# Fitting a nanobody to a HicB-like antitoxin

How can a binder cover greasy side chains when charged groups lie right beside them? Burying hydrocarbon is generally favorable, but taking water away from a charge is costly unless a partner replaces it. A site on the HicB-like antitoxin domain-containing protein from Anaerolinea sp. poses this problem, mixing both kinds of chemistry across helices, strands and loops.

The target sequence is: MDAYTVILSPDPDSGGFAAIVPAMPGALTQGDDLAEALHNAAEVMSLWLEVAAERGQAPLAESPKLIADEVASVLEDRDAAGWDHEILLRMVTPEPDVVAA

The starting binder, a nanobody of 124 residues, is: QVQLQESGGGLEQAGDSLRLSCAASGLTFSDPVLGWFRQAPGKEREFVAYINLILDTTYYTNSVKGRFTISRDNAKNTVYLQMNSLKPEDTAVYYCARVRLVFPKSGKVLASYWGQGTQVTVSS

The two are predicted to dock like this:
Amino acid sequence: MDAYTVILSPDPDSGGFAAIVPAMPGALTQGDDLAEALHNAAEVMSLWLEVAAERGQAPLAESPKLIADEVASVLEDRDAAGWDHEILLRMVTPEPDVVAA
Amino acid sequence: QVQLQESGGGLEQAGDSLRLSCAASGLTFSDPVLGWFRQAPGKEREFVAYINLILDTTYYTNSVKGRFTISRDNAKNTVYLQMNSLKPEDTAVYYCARVRLVFPKSGKVLASYWGQGTQVTVSS
Repeated sequence: MDAYTVILSPDPDSGGFAAIVPAMPGALTQGDDLAEALHNAAEVMSLWLEVAAERGQAPLAESPKLIADEVASVLEDRDAAGWDHEILLRMVTPEPDVVAA
Repeated sequence: QVQLQESGGGLEQAGDSLRLSCAASGLTFSDPVLGWFRQAPGKEREFVAYINLILDTTYYTNSVKGRFTISRDNAKNTVYLQMNSLKPEDTAVYYCARVRLVFPKSGKVLASYWGQGTQVTVSS
């Protein structure tokens, strides 16, 4: 199963992270800390893929341009909120790592 | 590029119902989460509800749960906000926008491609 880029935007005031998946429009989620946000990202990616398959749709091709454009958009959102540009990028596979199944 | 146009605002009495429309043009697969926001005089714009057009999920701010329903009509490229049991505190300019980020603790919802807004006024 392929890994996809997840962009994580921290809330400096309240804590926690918003997370989006550039290749999977609408696969947005969050977590109270980084580990939870990454776990939730893997789960929402799996849901997105399941729903997309039912509709004959696939993830967008993950290119440098796709990632750069989405990062720029997140930074614009942070500017509008009065926040710095601290964000995280992580490669995440759909579904949590299966260690107990 | 997505362009959003709100309509359906008006003057209502407390307890009445009203349906707002958000007509979307230029909508692409990459813009699948749309939301309603509102701004009362002298206050910051606040999140009301969003719909994820891919996942078919909805989410509402607490003050409108059970009273407001967000829905869509794909044939018309339109998202609706059905507002029932209106209260004077619902008085605001209502905006449609593309939802970009959702934050867990603050409940902030960041959005873009704002429409022009439609006024809803609820008298007691």

Numbering runs sequentially along each chain and follows no antibody scheme. The nanobody's binding loops are CDR1, CDR2 and CDR3. All structures and outcomes here are computed rather than measured, so real binding may differ. Each variant is made from the best design so far and compared with it, and its replacements are kept only if it does better.

## P32V, L101F and K105P

Do P32V, L101F and K105P compromise binding? Yes, predicted binding suffers. In CDR3, Phe101 reaches beyond target Ala18 to Ser9, Ile20 and Val74, but Pro105 gives up lysine's contacts with target Ser14 and Gly15. In CDR1, Val32 loses target Pro25. These losses may outweigh what the ring adds.

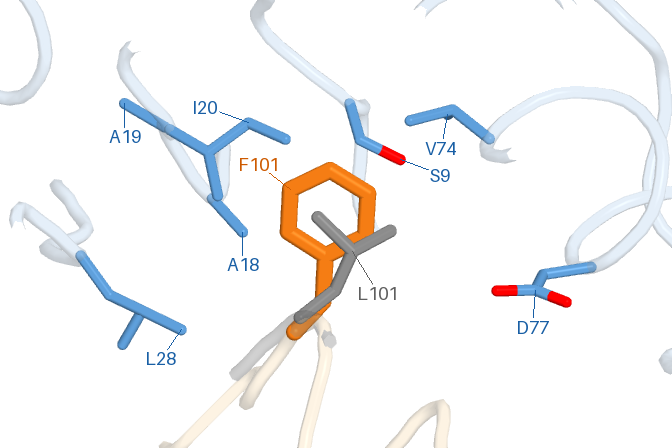
L101F is shown near target Ser9, Ala18, Ile20 and Val74, with the old side chain gray, the new one orange and target residues blue. These views use one predicted model apiece and draw its polar contacts as dashes; some don't hold up in repeat predictions, and the text doesn't count them.

## F29M, K105Y and K108M

Does the F29M, K105Y and K108M variant hold the target more tightly? Seemingly not; its modelled grip loosens. Met29 in CDR1 keeps target Gln57 but leaves Pro25 and Trp48. In CDR3, Met108 cannot form lysine's salt bridge to target Asp13, and a new hydrogen bond from Tyr105 to target Asp32 apparently does not compensate.

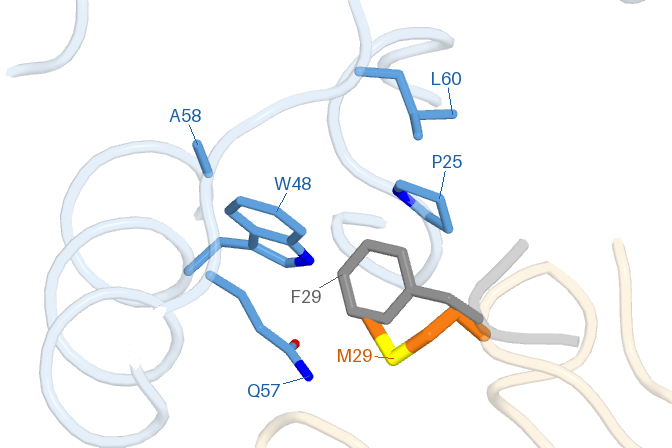
F29M is shown with target Pro25, Trp48 and Gln57.

## P32S and V33L

Do P32S and V33L enhance binding? No, they are predicted to reduce it. In CDR1, Ser32 trades proline's fit against target Pro25 and Gly26 for a hydrogen bond to the Gly26 backbone, while Leu33 touches target Leu28 just as valine does. A hydrogen bond that competes with water may be poor payment for lost packing.

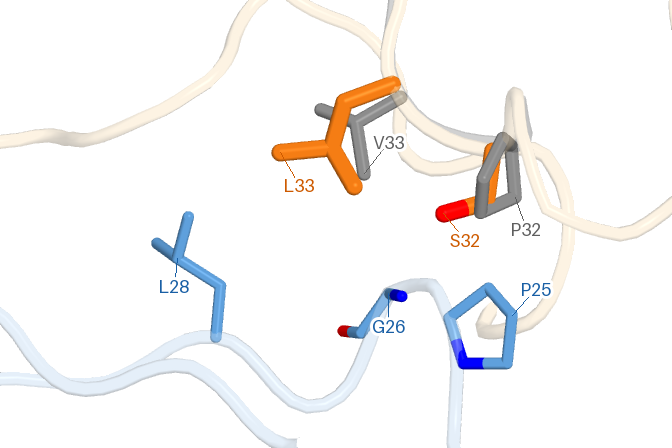
P32S and V33L appear beside target Pro25, Gly26 and Leu28.

## F29I, D56N and S106I

After F29I, D56N and S106I, does the binder attach better? No, it is expected to attach about as before. Ile29 and Ile106 have no lasting partners, and Asn56 in CDR2 loses the salt bridge to target Arg55. Other shifts may offset this: binder Lys108 pairs with target Asp11, and binder Arg72 no longer sits near the like charge of Arg55.

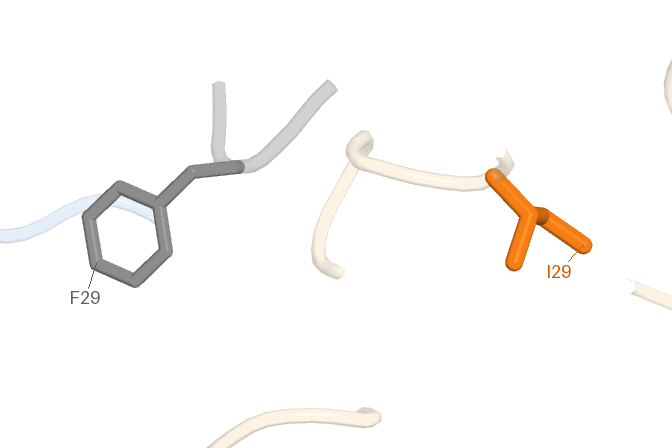
F29I is shown with the old binder laid onto the new pose and no target residue near enough to draw.

## R100H, F103D and S106T

Is binding compromised by R100H, F103D and S106T? Yes, according to the prediction. In CDR3, Phe103 lies against target Ser9, Asp11, Ala18 and Trp83, whereas Asp103 puts a negative charge beside Asp11, where repulsion is likely. His100 gains hydrogen bonds but loses the salt bridge to target Asp77. Thr106 preserves serine's bond to Asp11.

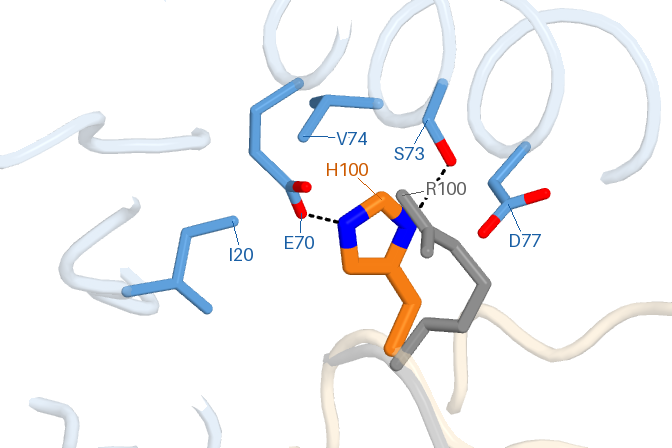
R100H is shown with target Glu70, Ser73, Val74 and Asp77.

## L101T and F103T

Does the L101T and F103T variant grip more tightly? Seemingly not; its predicted hold is far looser. Thr101 leaves target Ala18 and only grazes Asp77, while Thr103 keeps none of the ring's contacts. Two small polar side chains probably cannot cover the target's strands as the larger hydrophobic pair does.

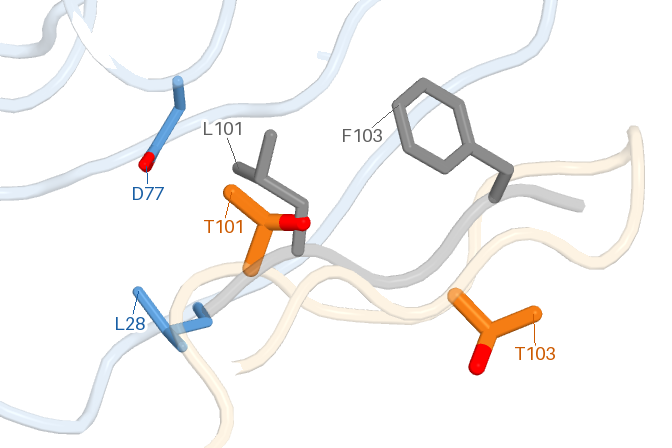
F103T and L101T appear with target Leu28 and Asp77, the old binder laid onto the new pose.

## S30Y, I54F and L101F

Do S30Y, I54F and L101F enhance binding? Yes, predicted binding improves, and all three carry forward into the best design so far. In CDR1, Tyr30 rests on target Pro25 and Leu60, where serine hardly reaches Pro25. In CDR2, Phe54 adds target Val51 and Ala52 to the existing Trp48 contact. Phe101 spreads from target Ala18 onto Ser9, Ala19, Ile20 and Val74. Each ring plausibly buries more nonpolar surface, though none can be credited alone.

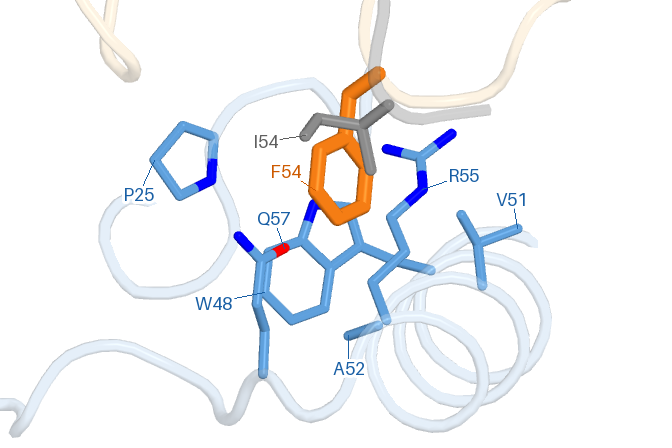
I54F is shown with target Trp48, Val51, Ala52 and Arg55.

## L55V, F101N and S106N

Would you say the binder attaches better after L55V, F101N and S106N? It is predicted to attach far less well. In CDR2, the shorter Val55 keeps target Trp48 but loses Leu47 and Val51. Asn101 exchanges the ring's broad packing for a hydrogen bond to target Asp77. Since Asn106 still bonds to target Asp11, lost hydrophobic contact is the likelier cause.

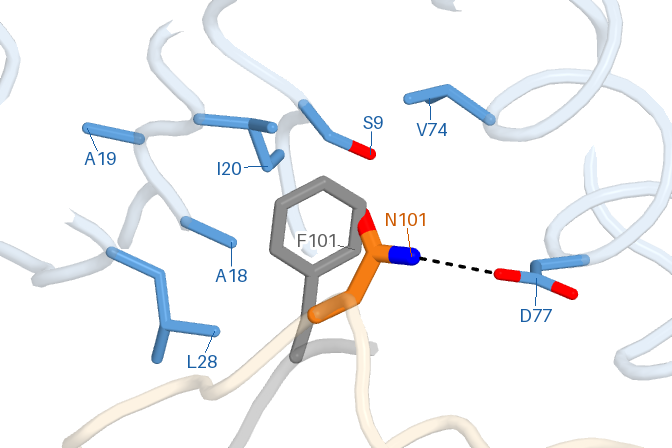
F101N appears among target Ala18, Ile20, Val74 and Asp77.

## V102F, P104G and L110I

Do V102F, P104G and L110I compromise binding? They don't; they strengthen it in the prediction, and these CDR3 replacements join the best design so far. Phe102 lies along target Leu28, Thr29 and Gln30, where valine makes only glancing contact. Gly104 forms a backbone hydrogen bond to Gln30, perhaps helped by the freedom that removing proline brings. Ile110 keeps target Trp83 but leaves Asp77 and Arg78.

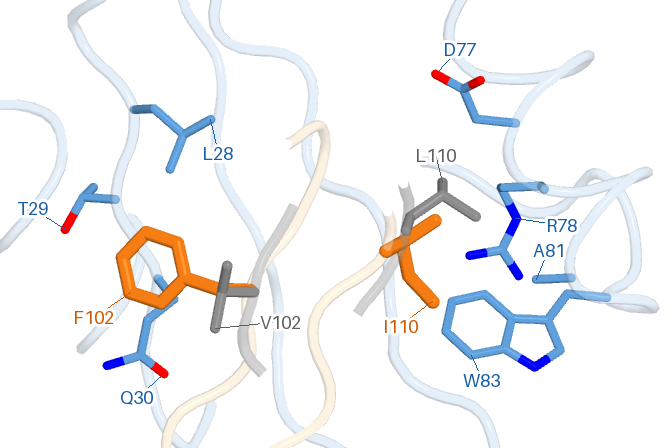
L110I and V102F are shown with target Leu28, Thr29, Gln30 and Trp83.

## P32V and S106K

Does the P32V and S106K variant hold on more tightly? Seemingly not; its computed grip slackens. Lys106 touches target Ser14 in place of serine's hydrogen bond to Asp11, so a nearby acid does not guarantee a salt bridge. Val32 keeps proline's partners, but binder Phe29 loses target Trp48 and binder Tyr30 loses Pro25 and Leu60, suggesting that CDR1 shifts.

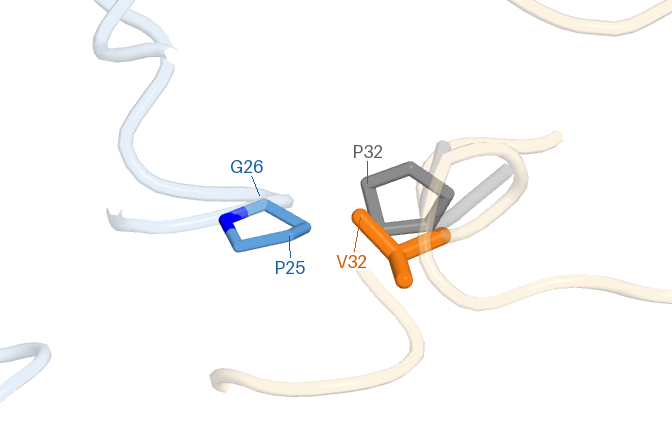
P32V is shown beside target Pro25 and Gly26.

## R100W and F103N

Do R100W and F103N enhance binding? No, predicted binding is about unaltered. Asn103 gives up the ring's packing but hydrogen-bonds to target Asp11 and the Gly15 backbone. Trp100 loses the salt bridges to target Glu70 and Asp77, yet lies against Asp77, Arg78, Ala81 and Trp83. New contacts of a different kind may balance the lost ones.

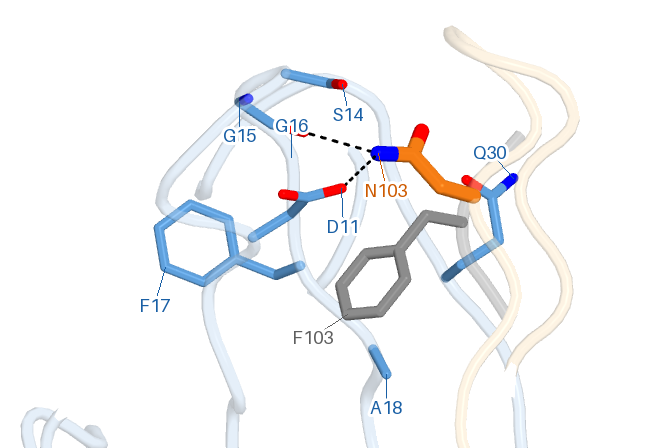
F103N appears with target Asp11, Gly15, Phe17 and Ala18.

## F29N, K105D and K108S

After F29N, K105D and K108S, does the binder attach better? No, about as before in the model. Asn29 loses most of the ring's contact, Asp105 approaches the like charge of target Asp32, and Ser108 drops the salt bridges to target Asp11 and Asp13. Binder Arg98 gains one with target Asp77, but the contacts do not fully explain this tolerance.

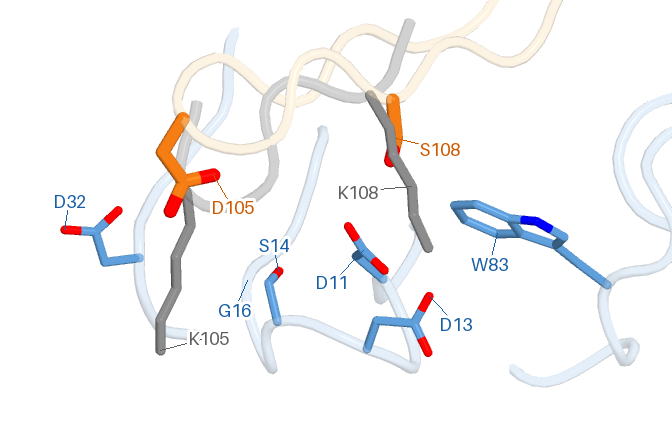
K105D and K108S are shown with target Asp11, Asp13, Asp32 and Trp83.

## F29H, F54N and R100I

Is binding compromised by F29H, F54N and R100I? Yes, predicted binding falls sharply. Asn54 bonds to the backbone of target Pro25 but abandons Trp48, Val51 and Ala52. Ile100 cannot pair with target Glu70 or Asp77, and His29 loses Trp48. Weakening a hydrophobic patch and a charged one together probably explains the size of the fall.

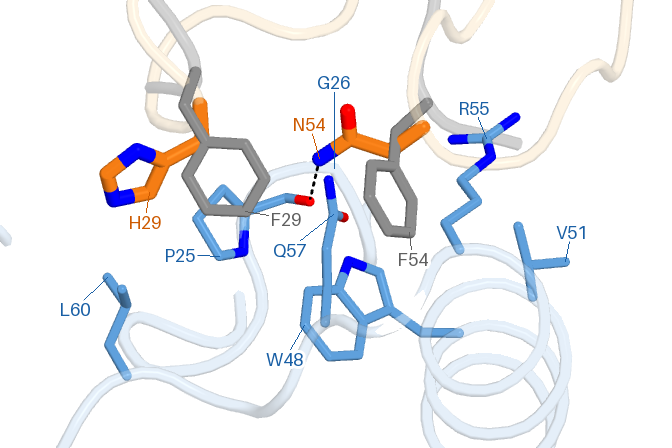
F54N and F29H appear with target Pro25, Trp48, Val51 and Leu60.

## N52K, D56F and F103E

Does the N52K, D56F and F103E variant grip more tightly? Seemingly not; its predicted hold is far weaker, and it cannot be placed reliably on the target. Its contacts are therefore unknown. The replacements remove Asn52, which bonds to target Gly26, and Asp56, which pairs with target Arg55, and they risk bringing Glu103 close to the acidic target Asp11.

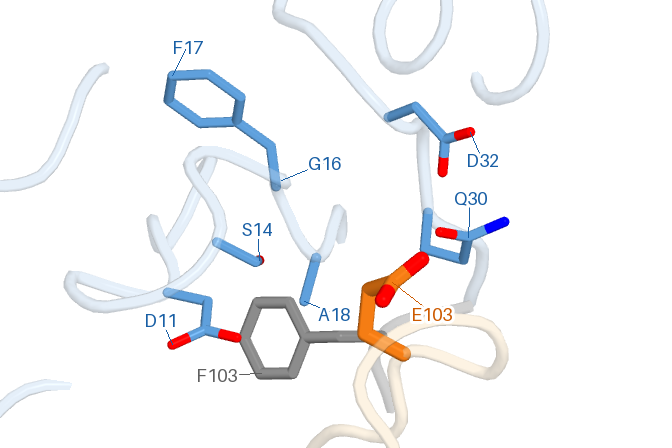
F103E is shown near target Asp11, Phe17 and Ala18, with the variant laid onto the earlier design's pose.

## P32R and L55M

Do P32R and L55M enhance binding? No, it is expected to stay much the same. Arg32 still rests on target Pro25 and Gly26. Met55 keeps target Leu47 and Trp48 while exchanging Val51 for Val44, so a flexible hydrophobic chain seems a reasonable stand-in for leucine against this helix.

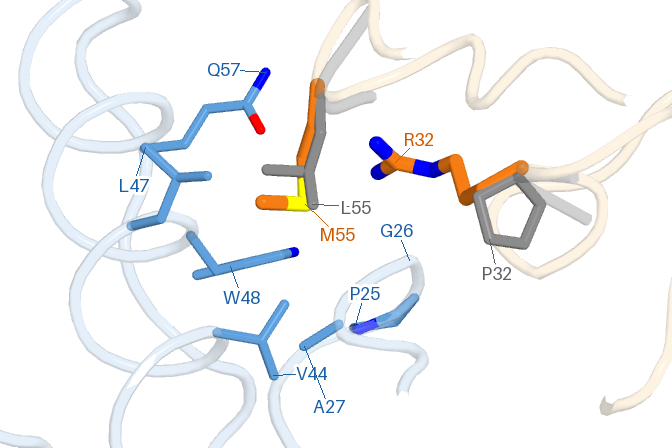
L55M and P32R appear with target Pro25, Gly26, Val44, Leu47 and Trp48.

## R100Y, F101I and I110V

Would you expect better attachment after R100Y, F101I and I110V? The modelled binder attaches far less well. Tyr100 hydrogen-bonds to target Glu70 but forms no salt bridges, Ile101 keeps only target Ala18, and Val110 moves from target Trp83 to Asp77. The unchanged binder Phe102 also loses target Leu28, Thr29 and Gln30, suggesting a wider disturbance of CDR3.

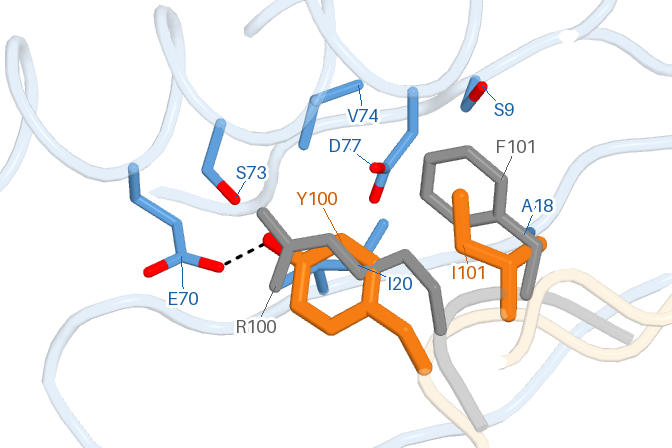
R100Y and F101I are shown with target Ala18, Glu70, Val74 and Asp77.

## F29Y, F102P and G104S

Do F29Y, F102P and G104S compromise binding? Yes, computed binding weakens. Tyr29 loses target Trp48, Pro102 retains only target Leu28, and Ser104 lacks glycine's backbone bond to target Gln30. Both CDR3 replacements restrict the backbone, which may hinder its fit along the target's strand.

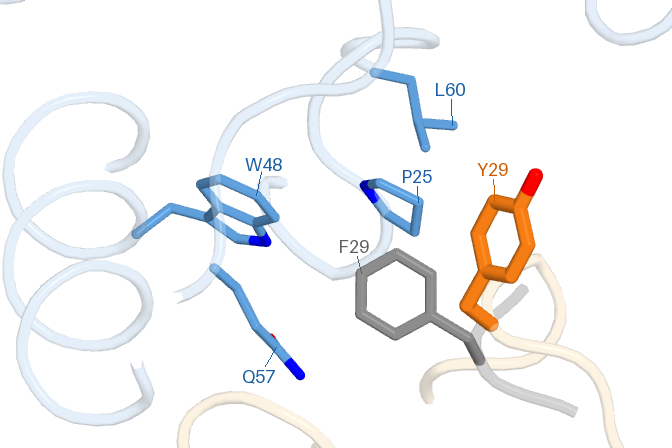
F29Y appears with target Pro25, Trp48, Gln57 and Leu60.

## V33I and R100L

Does the V33I and R100L variant hold on more tightly? Seemingly not; its predicted grip loosens. Ile33 meets target Leu28 more fully, although binder Pro32 loses target Pro25. Leu100 still touches target Asp77 but forfeits arginine's salt bridges and its hydrogen bond to target Ser73, probably a poor trade on an acidic surface.

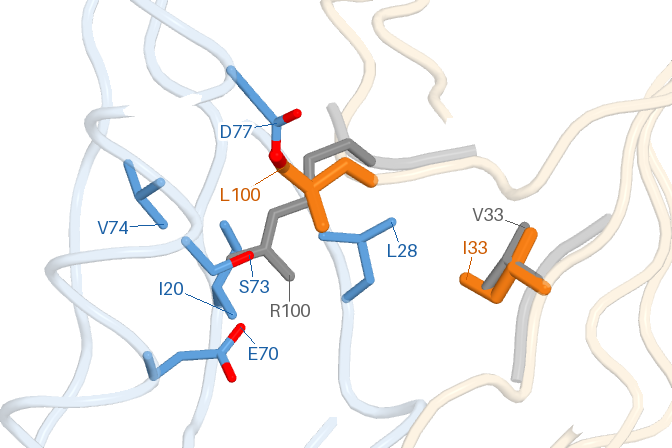
R100L and V33I are shown with target Leu28, Glu70, Ser73 and Asp77.

## F101L and F102R

Do F101L and F102R enhance binding? Yes, they are predicted to, and both are kept. Leu101 touches just target Ala18 and Ile20, and Arg102 just target Gln30, so each has fewer partners than the ring it replaces. However, binder Gly104 exchanges its bond to Gln30 for a backbone-to-backbone hydrogen bond with target Phe17. CDR3 may sit better as a whole, though the contacts leave the cause uncertain.

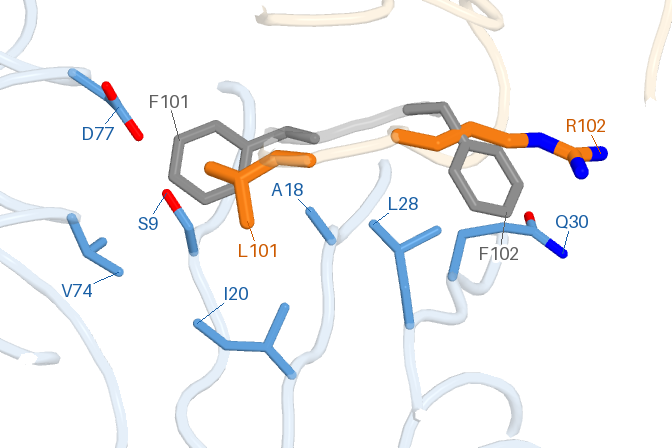
F101L and F102R appear with target Ala18, Ile20, Leu28 and Gln30.

## The design with S30Y, I54F, V102R, P104G and L110I

That last variant is the best overall, with a confidently modelled interface and far better predicted binding than the start. Binder position 101 has returned to its original leucine.

Its sequence is: QVQLQESGGGLEQAGDSLRLSCAASGLTFYDPVLGWFRQAPGKEREFVAYINLFLDTTYYTNSVKGRFTISRDNAKNTVYLQMNSLKPEDTAVYYCARVRLRFGKSGKVIASYWGQGTQVTVSS

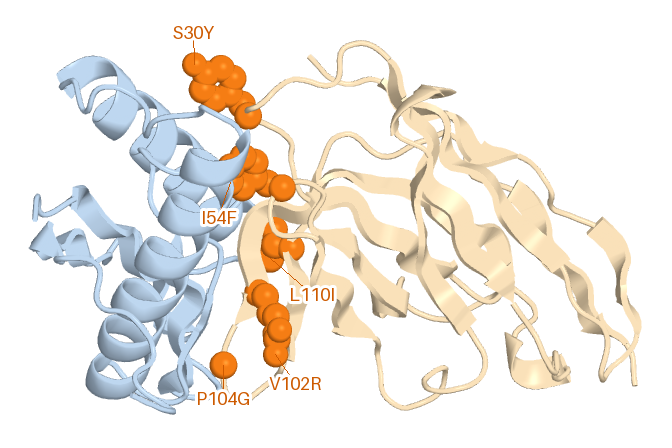
The whole final complex shows the target in pale blue and the binder in pale orange, with side chains that differ from the start as orange spheres.

## What does this target want from a binder?

The predictions favor hydrophobic cover for the target helix bearing Leu47, Trp48 and Val51. CDR2 supplies it with phenylalanine at 54 and leucine or methionine at 55. Nearby, binder Tyr30 meets target Leu60, Pro32 rests on target Pro25, and Asn52 bonds to the target backbone.

In CDR3, they favor arginine at 100 facing target Asp77, leucine or phenylalanine at 101 over target Ala18, and phenylalanine at 103 between the strands and target Trp83. Tryptophan at 100 with asparagine at 103 is a comparable alternative. Arginine or phenylalanine at 102 does well alongside glycine at 104, whose backbone bonds to the target. Binder positions 29, 105 and 108 appear more forgiving.

The predictions disfavor variants with an acid at binder position 103, a small polar or beta-branched residue at 101, an aliphatic residue at 100, a larger residue at 33, or less hydrophobic reach at 54 and 55. Because the replacements come in groups, each preference is an inference. Taken together, they favor keeping the target's nonpolar patches covered while offering its acids a positive charge or a hydrogen bond.